# Substitutions in a minibinder against deoxyuridine 5'-triphosphate nucleotidohydrolase

The target is deoxyuridine 5'-triphosphate nucleotidohydrolase.

Target sequence: MGVLSSKQIRNLTEGPQTLLSDYVNLDEQLQPNGVDLTLGSIAKPITSGRIGIDNSQRVLSELEELNFDESGYLNLPQGVYVARLNETVALPENLMAIAKPRSSLLRNGVAVNNAVWDAGYIGKSQVQIVVHHPEGFVVAQNARIIQMVFMTLDESAEFLYSGQYQGEATSKSKENSK

Starting binder sequence: SNQPAINLLEYYFAKTDEAARMQRIIDLVQAHDYDGALDVLAGSKLLPSKIRYAAMWLDFLKEEYEEAQRNQ

Predicted complex (target, then binder):
Amino acid sequence: MGVLSSKQIRNLTEGPQTLLSDYVNLDEQLQPNGVDLTLGSIAKPITSGRIGIDNSQRVLSELEELNFDESGYLNLPQGVYVARLNETVALPENLMAIAKPRSSLLRNGVAVNNAVWDAGYIGKSQVQIVVHHPEGFVVAQNARIIQMVFMTLDESAEFLYSGQYQGEATSKSKENSK
Amino acid sequence: SNQPAINLLEYYFAKTDEAARMQRIIDLVQAHDYDGALDVLAGSKLLPSKIRYAAMWLDFLKEEYEEAQRNQ
Repeated sequence: MGVLSSKQIRNLTEGPQTLLSDYVNLDEQLQPNGVDLTLGSIAKPITSGRIGIDNSQRVLSELEELNFDESGYLNLPQGVYVARLNETVALPENLMAIAKPRSSLLRNGVAVNNAVWDAGYIGKSQVQIVVHHPEGFVVAQNARIIQMVFMTLDESAEFLYSGQYQGEATSKSKENSK
Repeated sequence: SNQPAINLLEYYFAKTDEAARMQRIIDLVQAHDYDGALDVLAGSKLLPSKIRYAAMWLDFLKEEYEEAQRNQ
């Protein structure tokens, strides 16, 4: 099992598989063994959700969109938010990904939580931001907030991601966000 | 944007004898007929894994286009 280097991420991004698109500045976002992803928009969950044994019983929280101010900043009081990333990530059958928050968020009392990205995932991802700091947190649109790390599968996935969030920023995800 | 899927299709079909099929798929994609493109793709000689992955790109573009139409 291998972790993609900066060069491999760039080659796949600039190559025909287009590992990443809609990035702000690939050169600044690339890290030695990952890529920083950037904040596109933020919403707040406002209704309770429900998870059943069957995905057909799943109810996701409705989201209220928050607006950046004229200088491109948003003040987030202590609370729970959904961050939408700018980047479209397209994982072929031999790659998965995970992500971890940038240390700058950690140092400001802010957590970022996310699920695993399965092989075959294509979309603009959403991650949870939790502002633990009682004084809140101020963040700019397009700020780098997480680092994504890509791992090769020893064997290509027998089936590709086909879950609810495939193609996030599509009608299903956006309708659930409203 | 359709361009990532078009690049992928050109890459997958590059060494095949199906250039006409590839061009049909691309023309349908550029006309935003993603269902038509999926049908033509399904009949290709590509390896099943390539068909599945290209189809996932087409599904993503279809959903993105439909979302853009609702927000007008």

No binding measurements enter this document; all structures and outcomes are computed predictions.

## Trial 1. Leu8Asn/Trp57Tyr

Introduced into the starting binder, which serves as the first reference, Leu8Asn/Trp57Tyr is a predicted setback for binding. In the reference, Leu8 of helix 1 rests against target Gln17, and Trp57 of helix 4 covers target Ala90 and Ile122. The variant cannot be placed reliably on the target. Reduced nonpolar surface at either position may be responsible, and the reference is kept.

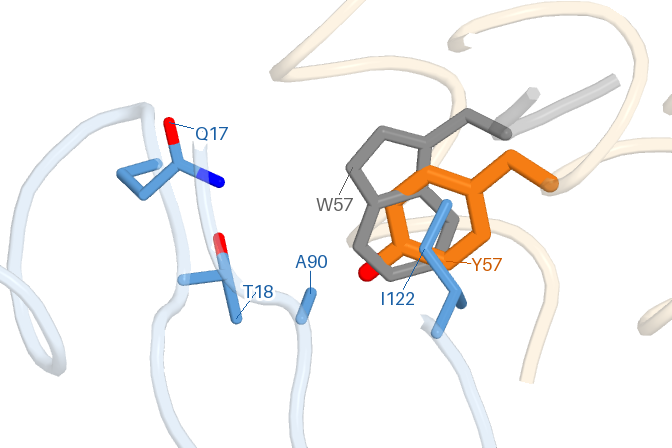
Trp57Tyr near target Gln17, Thr18, Ala90 and Ile122, with the old side chain gray, the new one orange and target residues blue. Each close-up shows one of several predicted models, with close polar atoms joined by dashes; a bond that most other predictions lack is treated as absent in the text.

## Trial 2. Glu63Tyr/Arg70Gln

With Glu63Tyr/Arg70Gln, the binder is predicted to be on par with the reference. Both original helix 4 residues hydrogen-bond to target Ser171, and Glu63 also lies against target Thr170. Tyr63 only grazes target Gly167, while Gln70 has no lasting contact. The bonds to Ser171 therefore seem dispensable. The substitutions are not carried forward.

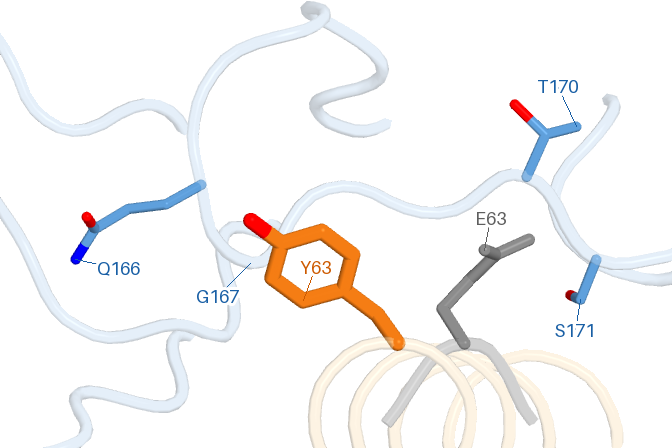
Glu63Tyr with target Gln166, Gly167, Thr170 and Ser171.

## Trial 3. Trp57Phe/Glu67Gln

On this prediction, Trp57Phe/Glu67Gln would make binding weaker. Binder Trp57 contacts target Ala90 and Ile122, and binder Glu67 contacts target Thr170 and Ser171. No dependable arrangement emerges for the variant. The smaller phenyl ring may cover the nonpolar strand residues less well than an indole, although Gln67 could also contribute. The reference stands.

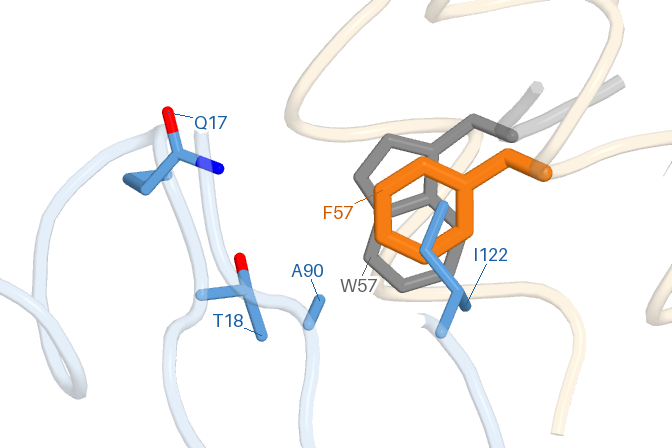
Trp57Phe with target Gln17, Thr18, Ala90 and Ile122.

## Trial 4. Lys15Glu/Leu47Glu

In comparison to the reference, the binder carrying Lys15Glu/Leu47Glu shows a gain in predicted affinity. Neither loop position steadily touches the target, before or after. Elsewhere, binder Met56 gains contact with target Gly120, and binder Tyr53 loses contact with target Leu160. The binder becomes more negatively charged, but the contacts do not explain the gain. This variant becomes the reference.

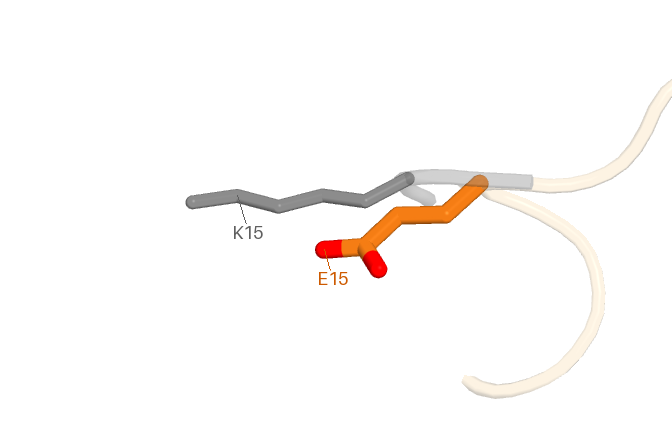
Lys15Glu, with no target residue near enough to be drawn.

## Trial 5. Phe60Met/Glu64Asp

Taken as a pair, Phe60Met/Glu64Asp appears to disfavor binding strongly in the prediction. In the reference, Phe60 lies over target Thr88, Ile122 and Gly123, and Glu64 forms a salt bridge with target Lys124. The variant has no well-defined placement. Methionine lacks a flat ring and aspartate has a shorter reach than glutamate, so either interaction could suffer. Neither substitution is kept.

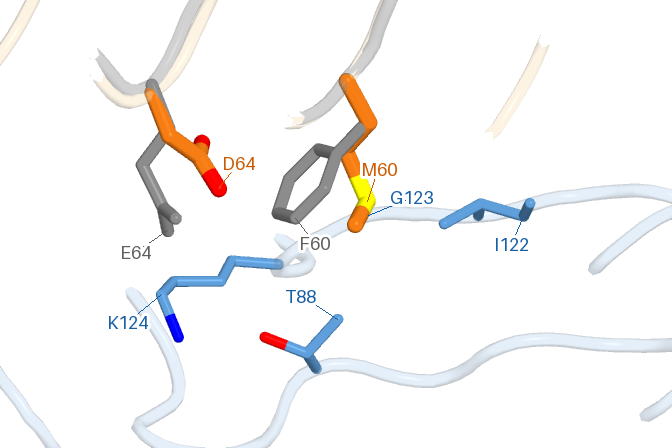
Phe60Met/Glu64Asp laid onto the earlier design's pose, with target Thr88, Ile122, Gly123 and Lys124.

## Trial 6. Tyr53Ala/Glu64His

If Tyr53Ala/Glu64His is engineered into this binder, the target is expected to find it a much looser partner. Alanine removes the helix 4 ring that meets target Leu91, Pro92 and Ile122, while histidine removes the negative charge paired with target Lys124. The resulting complex is too uncertain to assign contacts, and the two losses cannot be separated. The reference is unchanged.

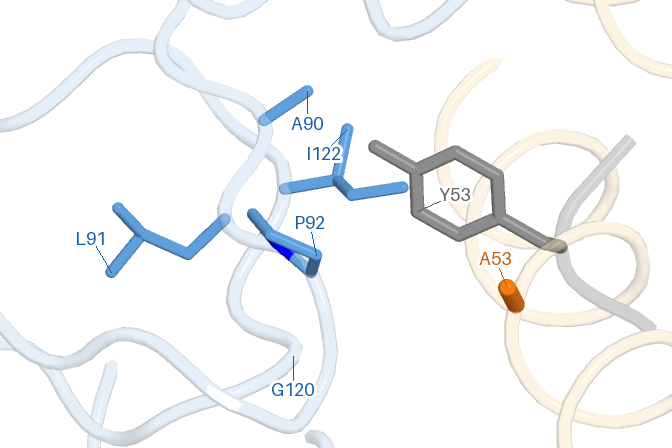
Tyr53Ala with target Ala90, Leu91, Pro92, Gly120 and Ile122.

## Trial 7. Phe60Asp/Glu64Trp

Introduced into the reference, Phe60Asp/Glu64Trp is a large setback for predicted binding. The variant finds no reliable position on the target and is set aside. A carboxylate is probably costly to bury where the ring covered target Thr88, Ile122 and Gly123, and bulky, neutral Trp64 cannot form the salt bridge to target Lys124.

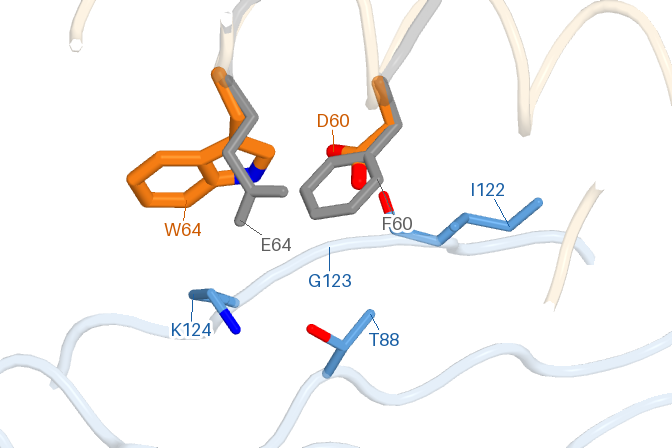
Phe60Asp/Glu64Trp laid onto the earlier design's pose, with target Thr88, Ile122, Gly123 and Lys124.

## Trial 8. Tyr11Phe/Tyr53His

Tyr11Phe/Tyr53His is predicted to give a poorer binder than the reference. Phe11, in helix 1, preserves the tyrosine's contact with target Pro16. His53, however, only brushes target Gln17 and Pro92, whereas Tyr53 sat against target Leu91, Pro92 and Ile122, and the binder shifts. This suggests that the smaller, more polar ring fills the site poorly. The reference is retained.

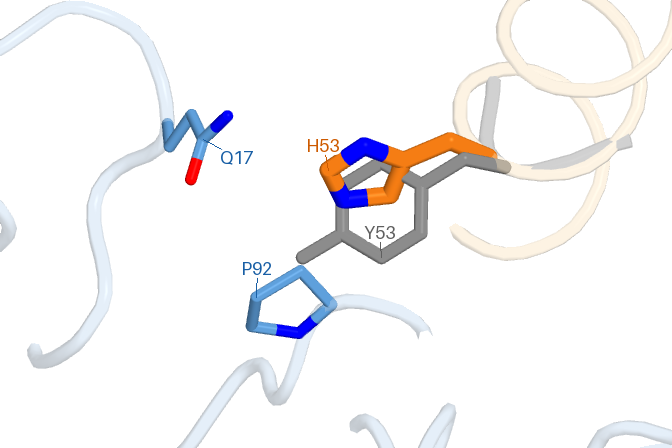
Tyr53His with target Gln17 and Pro92, the old binder laid onto the new pose.

## Trial 9. Arg52Gln/Tyr53Glu

As modelled, Arg52Gln/Tyr53Glu would weaken binding. The salt bridge from binder Arg52 to target Glu93 gives way to contact between Gln52 and target Leu160. Binder Glu53 touches target Pro92 and hydrogen-bonds to the backbone of Glu93, but brings like charges together. The binder moves, and its Tyr12 gains a hydrogen bond to target Gln17. Repulsion and lost contacts plausibly outweigh the new bonds, and the pair is dropped.

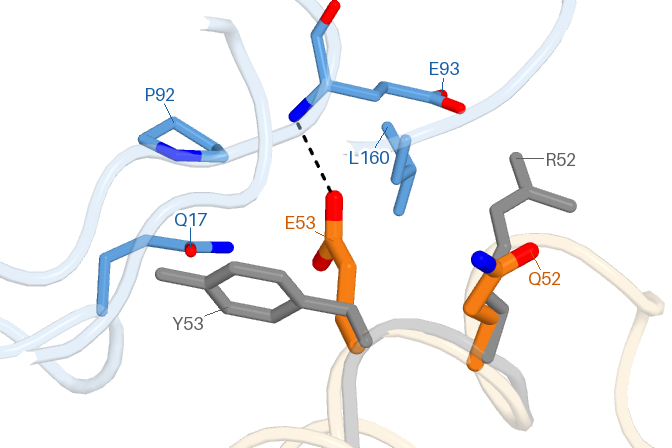
Arg52Gln/Tyr53Glu with target Gln17, Pro92, Glu93 and Leu160, the old binder laid onto the new pose.

## Trial 10. Ala5Leu/Asp59Ala

Compared with the reference, the binder carrying Ala5Leu/Asp59Ala shows a computed gain in affinity. Position 5 in helix 1 has no persistent target contact with either side chain. Asp59 in helix 4 has none either, and Ala59 only skims target Gln166. Alanine generally suits a helix better than aspartate, which may help, but the contacts offer little explanation. Both substitutions enter the reference.

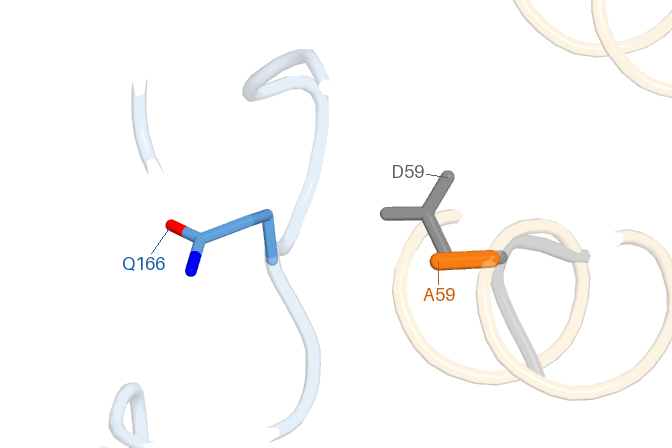
Asp59Ala with target Gln166, the old binder laid onto the new pose.

## Trial 11. Tyr11Ile/Phe60Leu

Taken together, the substitutions Tyr11Ile/Phe60Leu appear to disfavor modelled binding. Ile11 still meets target Pro16, but Leu60 reaches only target Gly123, losing Thr88 and Ile122. The binder is displaced, and its Tyr53 loses a hydrogen bond to the backbone of target Ala90. Hydrophobicity alone seems insufficient at position 60, and the reference stands.

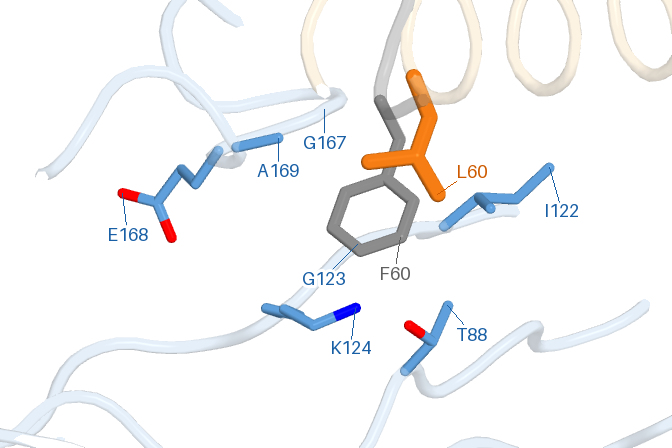
Phe60Leu with target residues including Thr88, Ile122, Gly123 and Lys124.

## Trial 12. Tyr11Met/Phe60Asn

With Tyr11Met/Phe60Asn built in, the binder is expected to be a looser partner for the target. Met11 maintains contact with target Pro16, while Asn60 keeps only target Ile122, losing Thr88 and Gly123. A small polar amide probably cannot span the strand surface as a phenyl ring does, though an effect of Met11 is not excluded. The variant is not adopted.

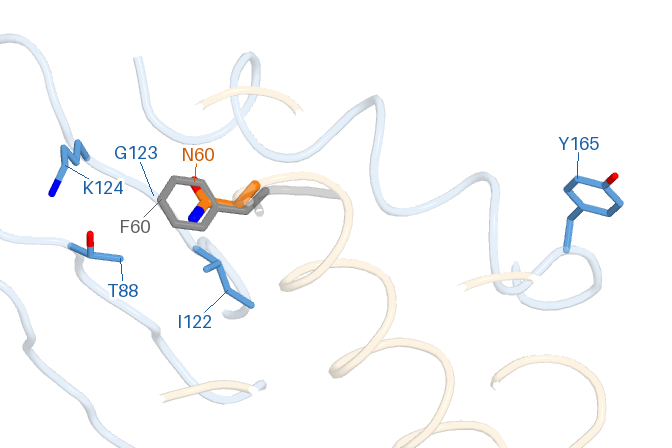
Phe60Asn with target Thr88, Ile122, Gly123, Lys124 and Tyr165.

## Trial 13. Asp27Ala/Met56Arg

Introduced into the reference, Asp27Ala/Met56Arg is a large improvement in predicted binding. Binder Met56 rests against target Leu160, whereas Arg56 forms a salt bridge with target Glu93, hydrogen-bonds to the backbone of target Gly120 and lies along target Ile122. The binder repositions, bringing its Tyr53 against Gly120 as well.

Arginine seems suited to this site because it combines a long aliphatic stem with a charged tip that donates hydrogen bonds. Position 27 in helix 2 has no stable target contact in either form, so the contacts point to Arg56, although its effect is not isolated. The variant becomes the reference.

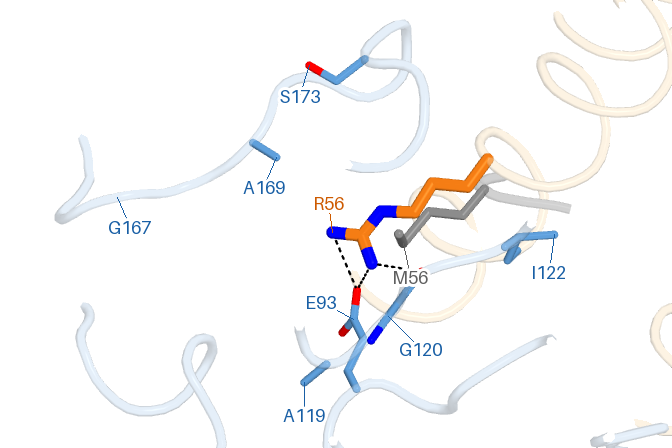
Met56Arg with target residues including Glu93, Ala119, Gly120 and Ile122.

## Trial 14. Asn7Gln/Arg56Asn

Asn7Gln/Arg56Asn likely gives a poorer binder than the reference, according to the prediction. Binder Asn7 lightly touches target Pro16, and Gln7 adds only a glancing contact with target Thr18. Asn56 keeps the backbone bond to target Gly120 and contacts target Ile122 and Gln166, but forms no salt bridge with Glu93. The binder shifts, and its Tyr53 loses a hydrogen bond to target Gln17. The missing charge is a plausible cause, and the reference is kept.

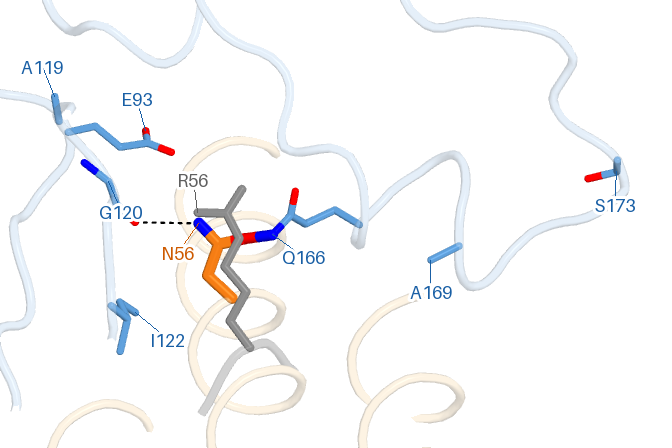
Arg56Asn with target residues including Glu93, Gly120, Ile122 and Gln166.

## Trial 15. Ala55Trp/Trp57Phe

On this prediction, Ala55Trp/Trp57Phe would make binding weaker. Position 55 makes no sustained target contact as either residue. Phe57 retains target Ala90 and Ile122 but loses Thr88, consistent with a need for the larger ring. As the binder moves, its Tyr53 loses the backbone bond to target Ala90. A new hydrogen bond from binder Asn7 to target Thr18 and contact between binder Glu64 and target Lys124 apparently do not compensate. The reference is unchanged.

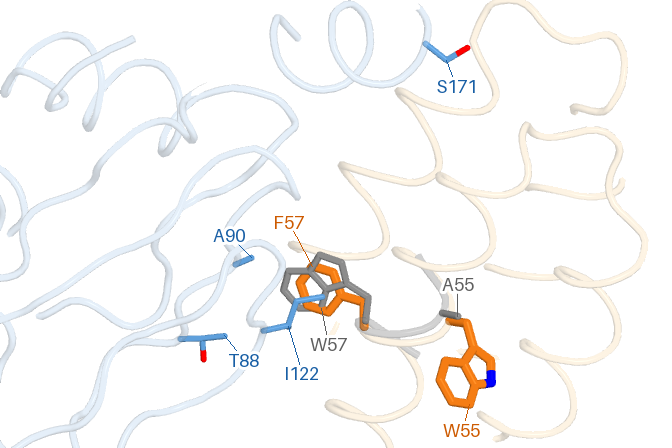
Ala55Trp/Trp57Phe with target Thr88, Ala90, Ile122 and Ser171.

## Trial 16. Tyr53Met/Arg56Leu

Relative to the reference, the binder carrying Tyr53Met/Arg56Leu shows a large loss of predicted affinity. In a shifted arrangement, Met53 contacts target Ala90, Pro92 and Ile122, and Leu56 contacts target Gly120, Ile122 and Leu160. Gone are the tyrosine's hydrogen bonds to target Gln17 and the Ala90 and Leu91 backbone, along with the arginine's bonds to target Glu93 and Gly120. Nonpolar packing seems unable to replace this polar network, and the pair is discarded.

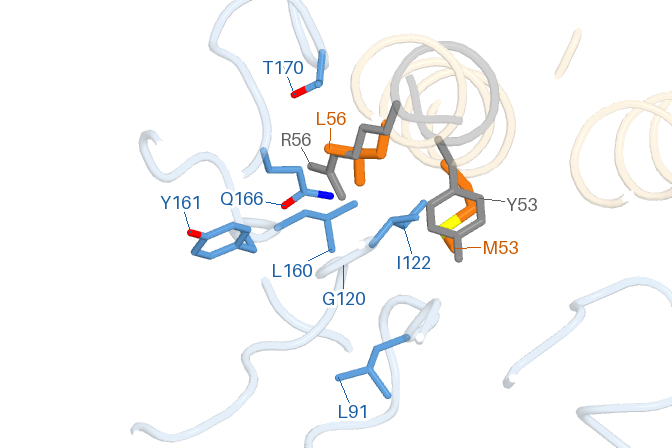
Tyr53Met/Arg56Leu with target residues including Leu91, Gly120, Ile122 and Leu160.

## Trial 17. Pro4His/Arg56Asp

Taken as a pair, Pro4His/Arg56Asp appears to strongly disfavor computed binding. In the reference, Pro4 of helix 1 sits against target Thr18, and Arg56 pairs with target Glu93. The variant yields no trustworthy binding geometry. Asp56 would probably repel Glu93, and replacing the proline may add to the cost. The reference is retained.

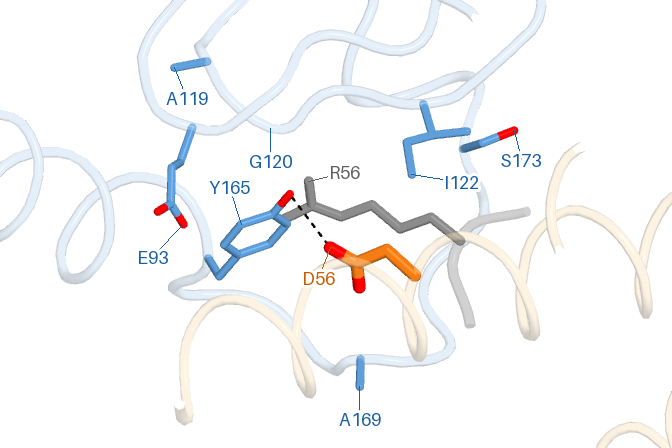
Arg56Asp with target residues including Glu93, Ala119, Gly120 and Ile122.

## Trial 18. Pro4Asp/Leu8Asp

If Pro4Asp/Leu8Asp is engineered into this binder, the target is predicted to find it a far looser partner. Binder Pro4 contacts target Thr18, while binder Leu8 only just reaches target Pro16. The variant's placement is unresolved. Carboxylates may be poorly accommodated against this target loop, or Asp8 may destabilize helix 1. Neither substitution is carried forward.

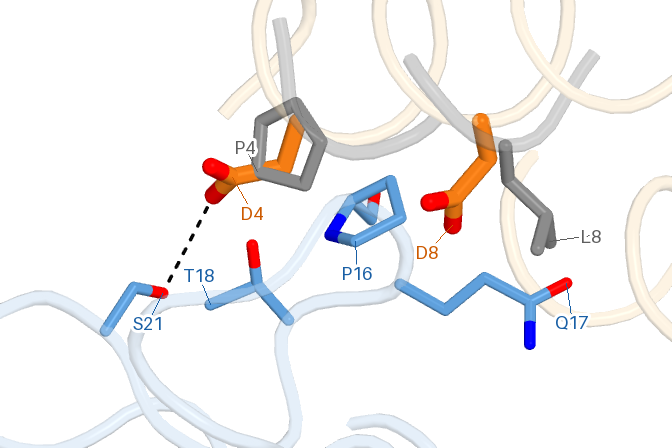
Pro4Asp/Leu8Asp with target Pro16, Gln17, Thr18 and Ser21.

## Final design and target preferences

The best design is that of trial 13, which carries Ala5Leu/Lys15Glu/Asp27Ala/Leu47Glu/Met56Arg/Asp59Ala. It is predicted to bind far better than the starting binder, and its interface is modelled with confidence.

Final binder sequence: SNQPLINLLEYYFAETDEAARMQRIIALVQAHDYDGALDVLAGSKLEPSKIRYAARWLAFLKEEYEEAQRNQ

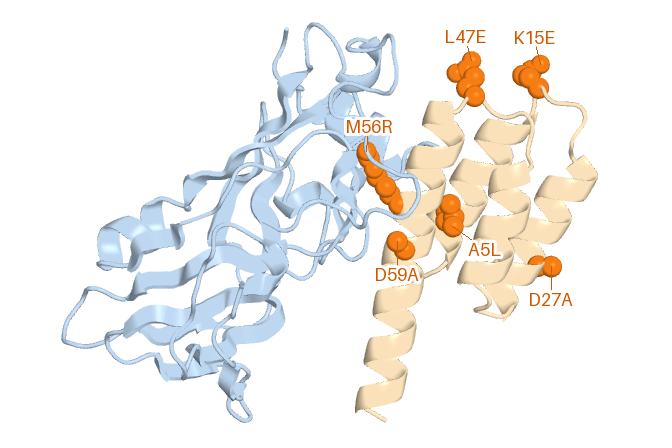
The final complex, with the target pale blue, the binder pale orange and side chains that differ from the start as orange spheres.

The predictions favor a helix 4 face that surrounds target Ile122 with aromatic and basic side chains, although each positional preference is inferred from paired substitutions. Binder Tyr53 supplies a ring against target Leu91, Pro92, Gly120 and Ile122, plus hydrogen bonds to target Gln17 and the Ala90 and Leu91 backbone. Binder Trp57 and Phe60 provide broad, flat surfaces that together cover target Thr88, Ala90, Ile122 and Gly123. Long, positive side chains suit binder positions 52 and 56, where both arginines pair with target Glu93 and Arg56 also bonds to the backbone of target Gly120.

On helix 1, binder Pro4 and Tyr11 lie against target Thr18 and Pro16, respectively. Several nonpolar residues preserve the position 11 contact, though none appears in an improved variant.

The predictions disfavor smaller or nonaromatic side chains at binder positions 53, 57 and 60, loss of positive charge at 52 or 56, and acidic residues at 53, 56 or 60, or at 4 and 8 together.